# An antibody Fv against a bacterial CdiA-CT RNase A domain

Target, a CdiA-CT RNase A domain-containing protein from Actinomycetes: MLAGKTPVLVHNSNCNLAQHEAAGGHAIARLVGKTDAELAARNIRYSSTFTDLAAAERATGGNLAANQGQVSQWLSGNGRRLVINGPMSAADGRVYERATQSILSPSGVTTVLQRNPSMPNGYHIVTSYPSP

Starting Fv: VH: DVQLQESGPSLVKPSQTLSLTCSVTGDSISNSVWSWIRKFPGNRLEYMGYVYGSDAEYYNPSLKSRISITRDTSKNQYYLDLNSVTTEDTATYYCANHRGRYWGQGTLVTVSA VL: DIVLTQSPATLSVTPGNSVSLSCRASQSVSKNLHWYQQKSHESPRLLIKYASILESGIPSRFSGSGSGTDFTLSINSVETEDFGMYFCQQNYDQPYTFGGGTKLEIK

The site spans strands carrying V83, N85 and S107, a helix carrying A66 and Q70, a loop carrying R45, and the C-terminal P132. Binder residues are marked VH or VL and numbered sequentially along each chain; unmarked residues are the target's. Structures and outcomes alike come from a model's predictions, not from measurements. Each candidate is compared with the parent, the best design so far.

## The strands and C-terminus

What follows from Y to W at VH position 52, with R to F at VH position 99?

Prediction: The candidate ranks worse. In the parent, VH Y52 rests against V83 and V112, and VH R99 hydrogen-bonds to the P132 backbone. The model cannot place the candidate reliably, so neither substitution can be singled out.

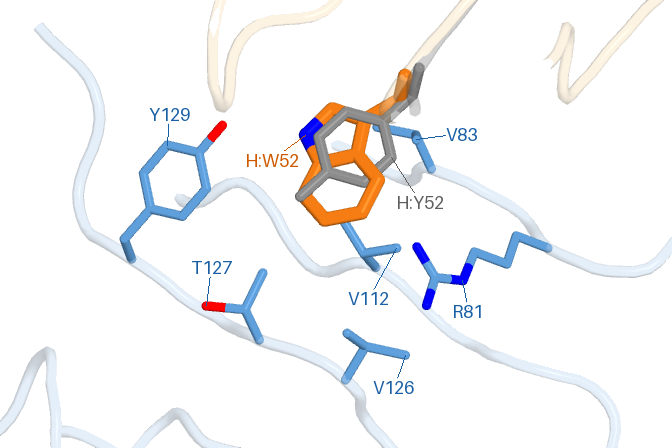
VH Y52W near V83 and V112, with the old side chain gray, the new one orange and target residues blue. Dashes in these pictures mark polar contacts in a single prediction; the text goes by what most predictions agree on, which may be fewer bonds.

And R to W at VH position 99 alone?

Prediction: It scores level with the parent, which stays. Tryptophan gives up the hydrogen bond but still lies against P132, suggesting that this bond is dispensable.

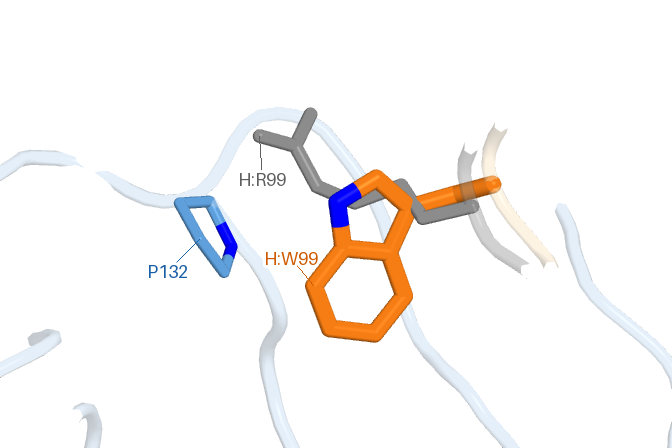
VH R99W beside P132.

## The helix around A66

How does Y to K at VL position 92 fare?

Prediction: This is a better predicted binder and becomes the parent. Tyrosine leans on A66 and N67, whereas lysine hydrogen-bonds to the A66 backbone; both bond to Q70 through their own backbone. A flexible, positive side chain may suit the backbone carbonyls here, even though VL N32 and VL N91 lose hydrogen bonds to the helix.

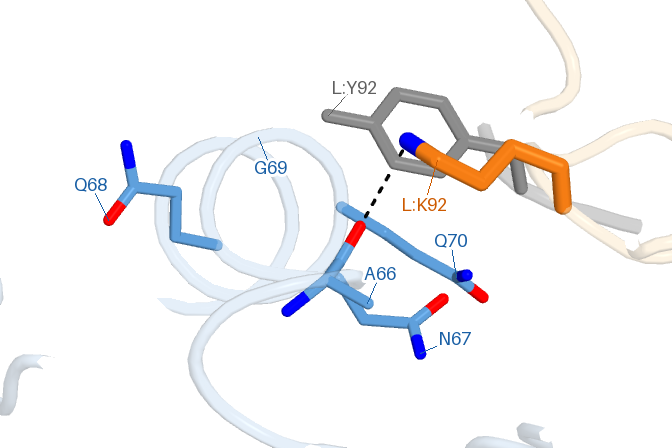
VL Y92K beside A66, N67 and Q70.

What about V to I at VH position 33, with K back to Y at VL position 92?

Prediction: The pair scores below the parent. Isoleucine meets V83 just as valine does, so the reversal is the likelier cause. Yet tyrosine now also bonds to the A66 backbone, so that bond alone cannot explain lysine's advantage.

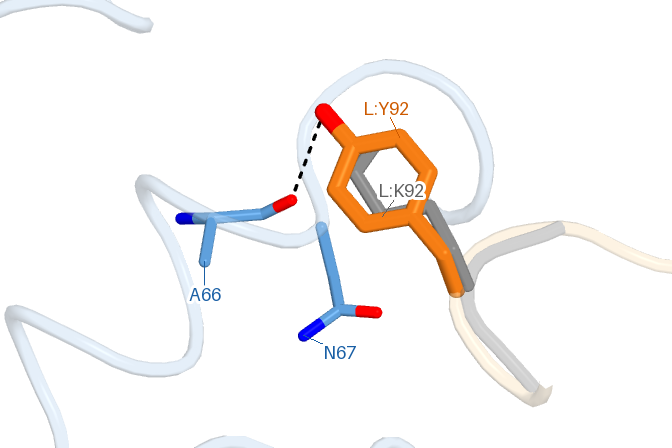
VL K92Y beside A66 and N67.

## The R45 loop and the VL contacts

What comes of S to D at VH position 54 and R to D at VH position 101?

Prediction: The candidate ranks better, and both substitutions carry forward. Neither old residue touches the target steadily, nor does VH D54. VH D101, however, forms a salt bridge with R45 and a hydrogen bond with Y46, while VH D1 pairs with R98. Removing a positive charge near R45 plausibly helps, though the substitutions are not separated.

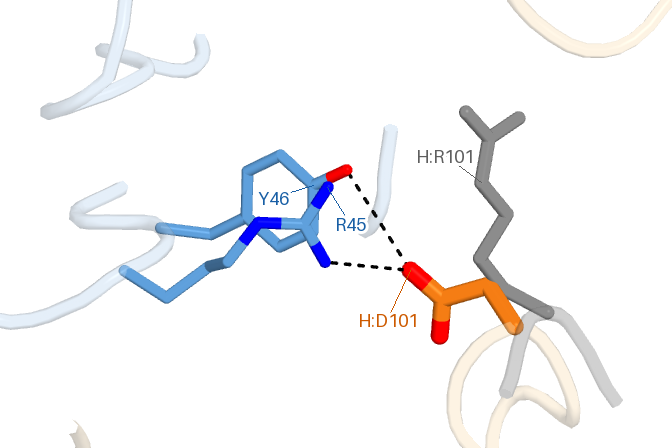
VH R101D beside R45 and Y46.

Where do D to Y at VH position 27 and D to L at VL position 93 lead?

Prediction: The result is far less likely to bind, by the model. VH D27 lies against R45 and bonds to its backbone; tyrosine contacts I44 instead, and neighboring VH contacts with R45 and R98 disappear. Leucine sits more closely against Q70 than aspartate does. The losses cluster around VH position 27, making it the stronger suspect.

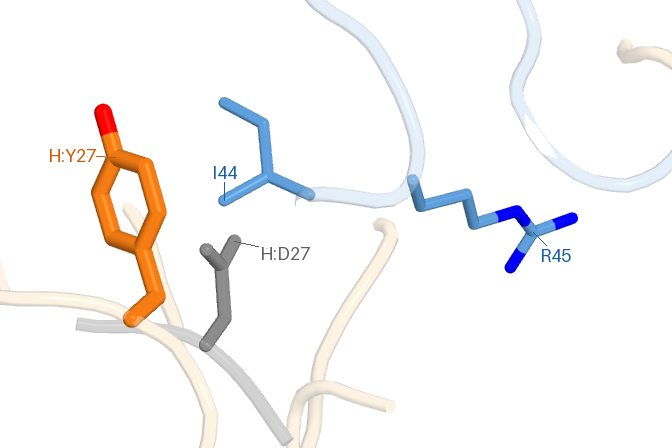
VH D27Y beside I44 and R45.

What if D goes to G at VH position 27, and Y to G at VL position 50?

Prediction: This candidate scores far below the parent, and its placement is uncertain. Glycine can replace neither the aspartate at R45 nor the VL Y50 ring covering G86, P87, S107 and G108. Either loss could be responsible.

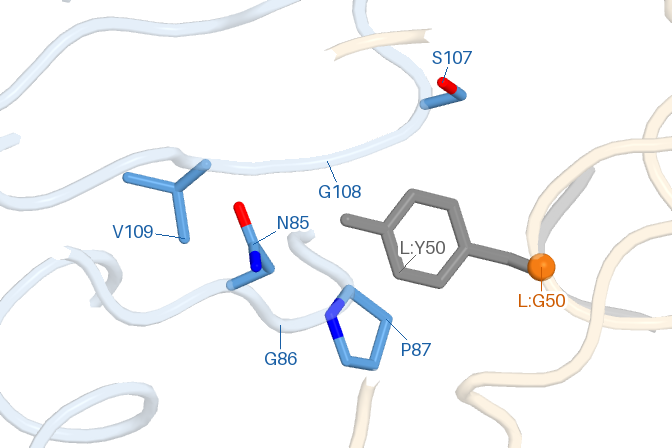
VL Y50G near G86, P87, S107 and G108, with the variant laid onto the parent's pose.

How does the model treat K to D at VL position 92?

Prediction: It ranks far worse, with no dependable binding arrangement. Aspartate is short and cannot donate a side-chain hydrogen bond to a backbone carbonyl, as lysine and tyrosine can. Its negative charge may also be unwelcome near A66.

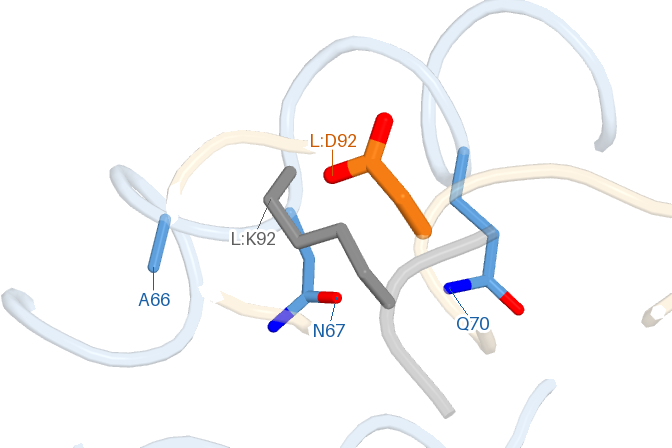
VL K92D near A66, N67 and Q70.

What is the effect of Y to A at VL position 50, with I to Q at VL position 53?

Prediction: The candidate is a much poorer predicted binder, and the model settles on no clear complex. The substitutions remove the ring over G86 and P87 and make the isoleucine against S107 polar. Both candidates lacking VL Y50 fare badly, hinting that this glycine-rich patch needs a broad side chain, though neither changes it alone.

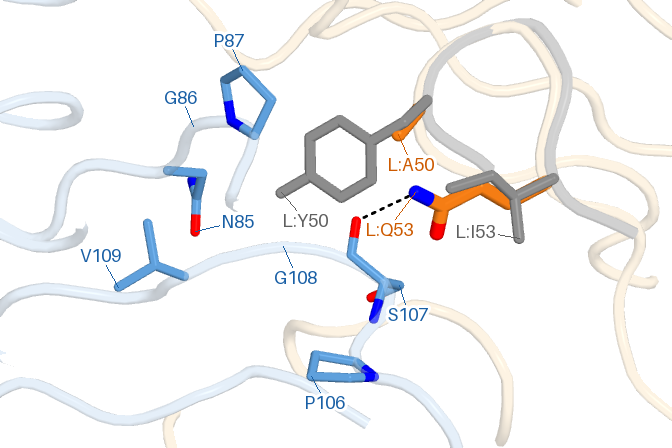
VL Y50A and I53Q near G86, P87, S107 and G108.

## CDR-H3 and its surroundings

What happens with D to L at VH position 101 and I to V at VL position 53?

Prediction: The pair is inferior by the score. Leucine gives up the bonds to R45 and Y46, only grazing Y46 and P132, while the shorter valine scarcely reaches S107. The salt bridge from VH D1 to R98 also goes. The cost could come from either substitution.

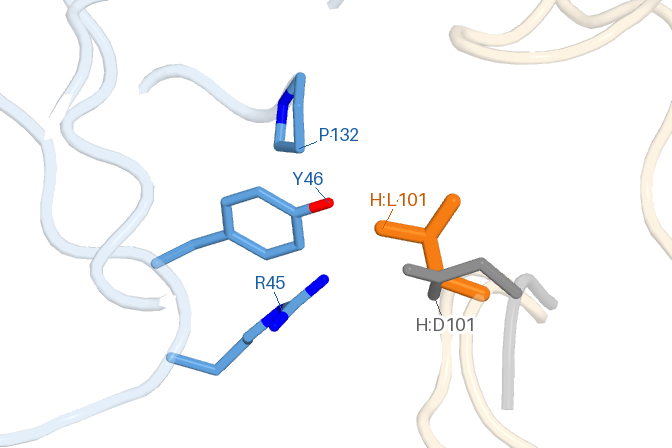
VH D101L near R45, Y46 and P132.

How do R to H at VH position 99 and N to D at VL position 91 compare?

Prediction: They rank about the same as the parent, which is kept. Histidine loses arginine's bond to P132 and only brushes the C-terminal stretch. VL D91 hydrogen-bonds to N85, where asparagine simply rests, but VL Y96 loses its own bond to N85, so the changes may offset each other.

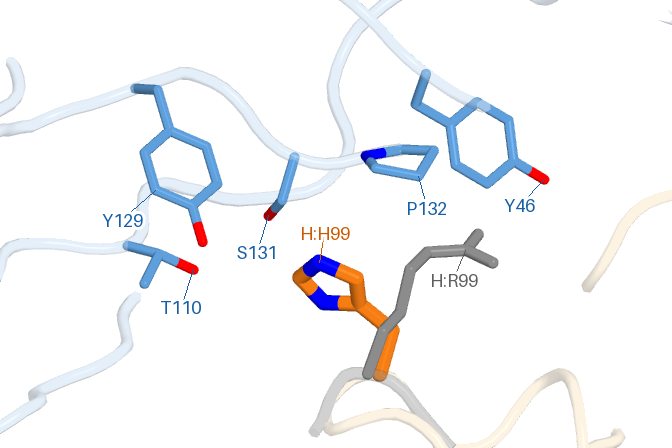
VH R99H near T110, Y129, S131 and P132.

And D to Y at VH position 55, together with R to H at VH position 99?

Prediction: This combination scores above the parent and replaces it. Tyrosine trades a salt bridge with R80 for a light touch, and histidine settles against S131 and P132. VL K49 gains a hydrogen bond to S107, and the VL N91 backbone gains one to N85. The benefit may lie in how the whole Fv sits, and cannot be assigned to either substitution.

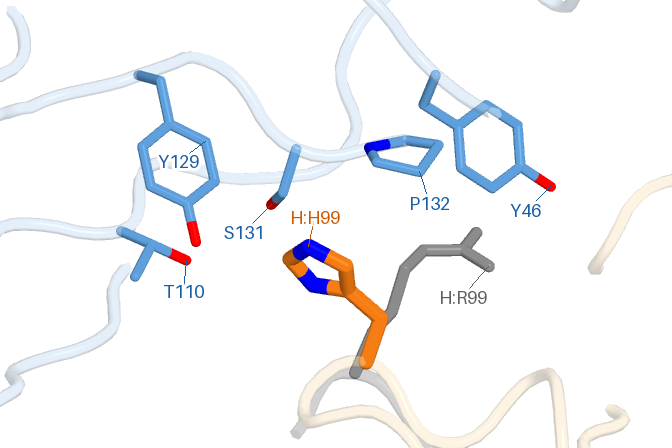
VH R99H near Y129, S131 and P132.

## CDR-H1 and CDR-L1

What do G to P at VH position 26 and S to N at VL position 30 bring?

Prediction: The candidate is superior by the score, and both substitutions are kept. VH position 26 loses its backbone hydrogen bond to R98, but neighboring VH D27 gains a salt bridge to that arginine while easing away from R45. Proline may stiffen the loop in a useful shape. VL position 30 has no steady contact before or after, so its share is unknown.

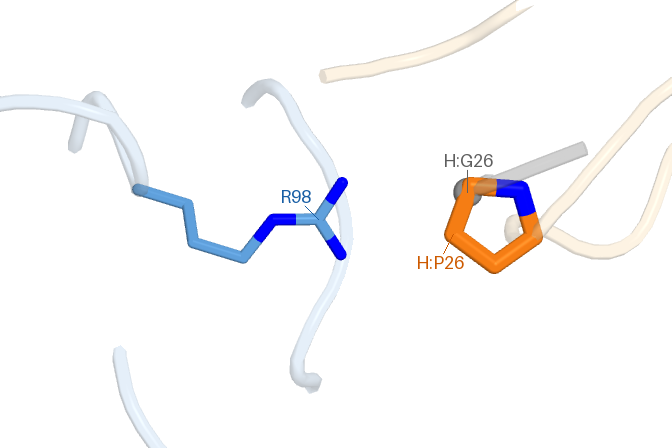
VH G26P beside R98.

## The central strand and its flanks

What results from H to L at VH position 98 and N to T at VL position 91?

Prediction: The pair ranks far worse. Both original residues contact and hydrogen-bond to N85. Leucine keeps only the V83 contact, and threonine just skims N67 and Q70. VH D101 also loses R45, and VL K92 loses A66. N85 appears to need polar partners, although the two substitutions are not tested apart.

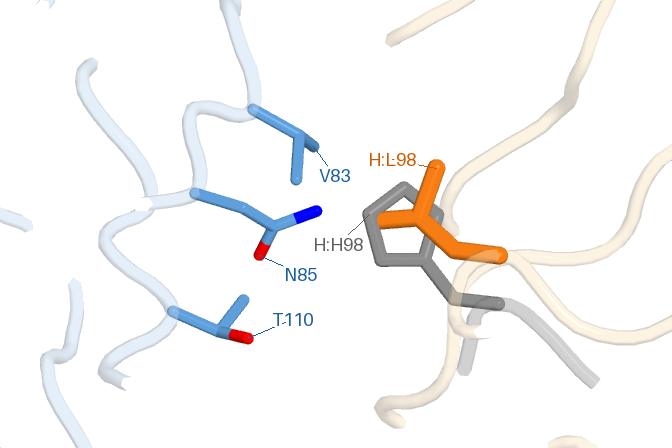
VH H98L near V83, N85 and T110.

What does D to L at VH position 101 do by itself?

Prediction: The score is essentially unchanged, and the parent stays. Leucine loses the bonds to R45 and Y46 but nestles against Y46 and P132, while VH E57 gains a salt bridge with R80. The R45 salt bridge thus seems replaceable. This casts suspicion on VL V53 in the earlier pairing, though the parent has since changed.

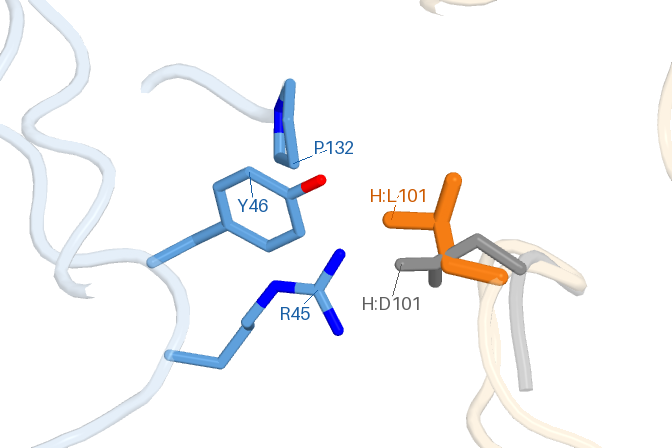
VH D101L near R45, Y46 and P132.

How about Y to F at VH position 55, with N to Q at VL position 30?

Prediction: The candidate ties with the parent and is not carried forward. Phenylalanine loses tyrosine's contact with R80, and glutamine just reaches A66, where asparagine has no steady partner. Both positions seem to tolerate conservative changes.

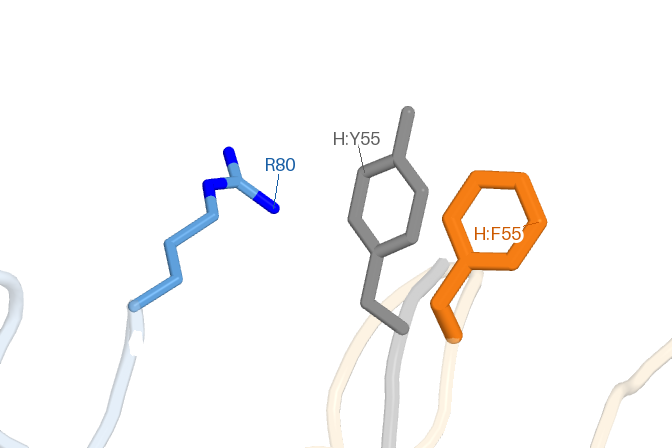
VH Y55F near R80.

## What this target wants

The best design is a far better predicted binder than the start. It carries VH P26, D54, Y55, H99 and D101, with VL N30 and K92.

Its sequence: VH: DVQLQESGPSLVKPSQTLSLTCSVTPDSISNSVWSWIRKFPGNRLEYMGYVYGDYAEYYNPSLKSRISITRDTSKNQYYLDLNSVTTEDTATYYCANHHGDYWGQGTLVTVSA VL: DIVLTQSPATLSVTPGNSVSLSCRASQSVNKNLHWYQQKSHESPRLLIKYASILESGIPSRFSGSGSGTDFTLSINSVETEDFGMYFCQQNKDQPYTFGGGTKLEIK

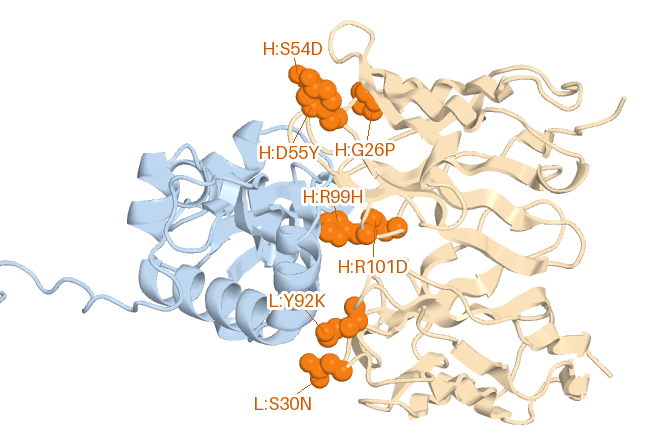
The whole final complex, with the target pale blue, the binder pale orange and side chains that differ from the start as orange spheres.

At the center, the predictions favor hydrogen-bonding partners for N85, supplied by VH H98 and VL N91, N32 and Y96, with VH V33 and Y50 against V83. Beside them, they favor a broad ring at VL position 50 over G86 and P87, and isoleucine at VL position 53 against S107. These preferences rest on paired substitutions or on contacts alone.

The clearest single preference is at VL position 92, where lysine ranks above tyrosine and far above aspartate. Near R45 and R98, the predictions favor aspartate at VH position 27, possibly helped by proline before it. VH position 101 accepts aspartate or leucine, and VH position 99 is also permissive.

By the model, the things to avoid are an acidic residue at VL position 92, small replacements for VL Y50, loss of VH D27 or the polar partners of N85, and probably a positive charge facing R45.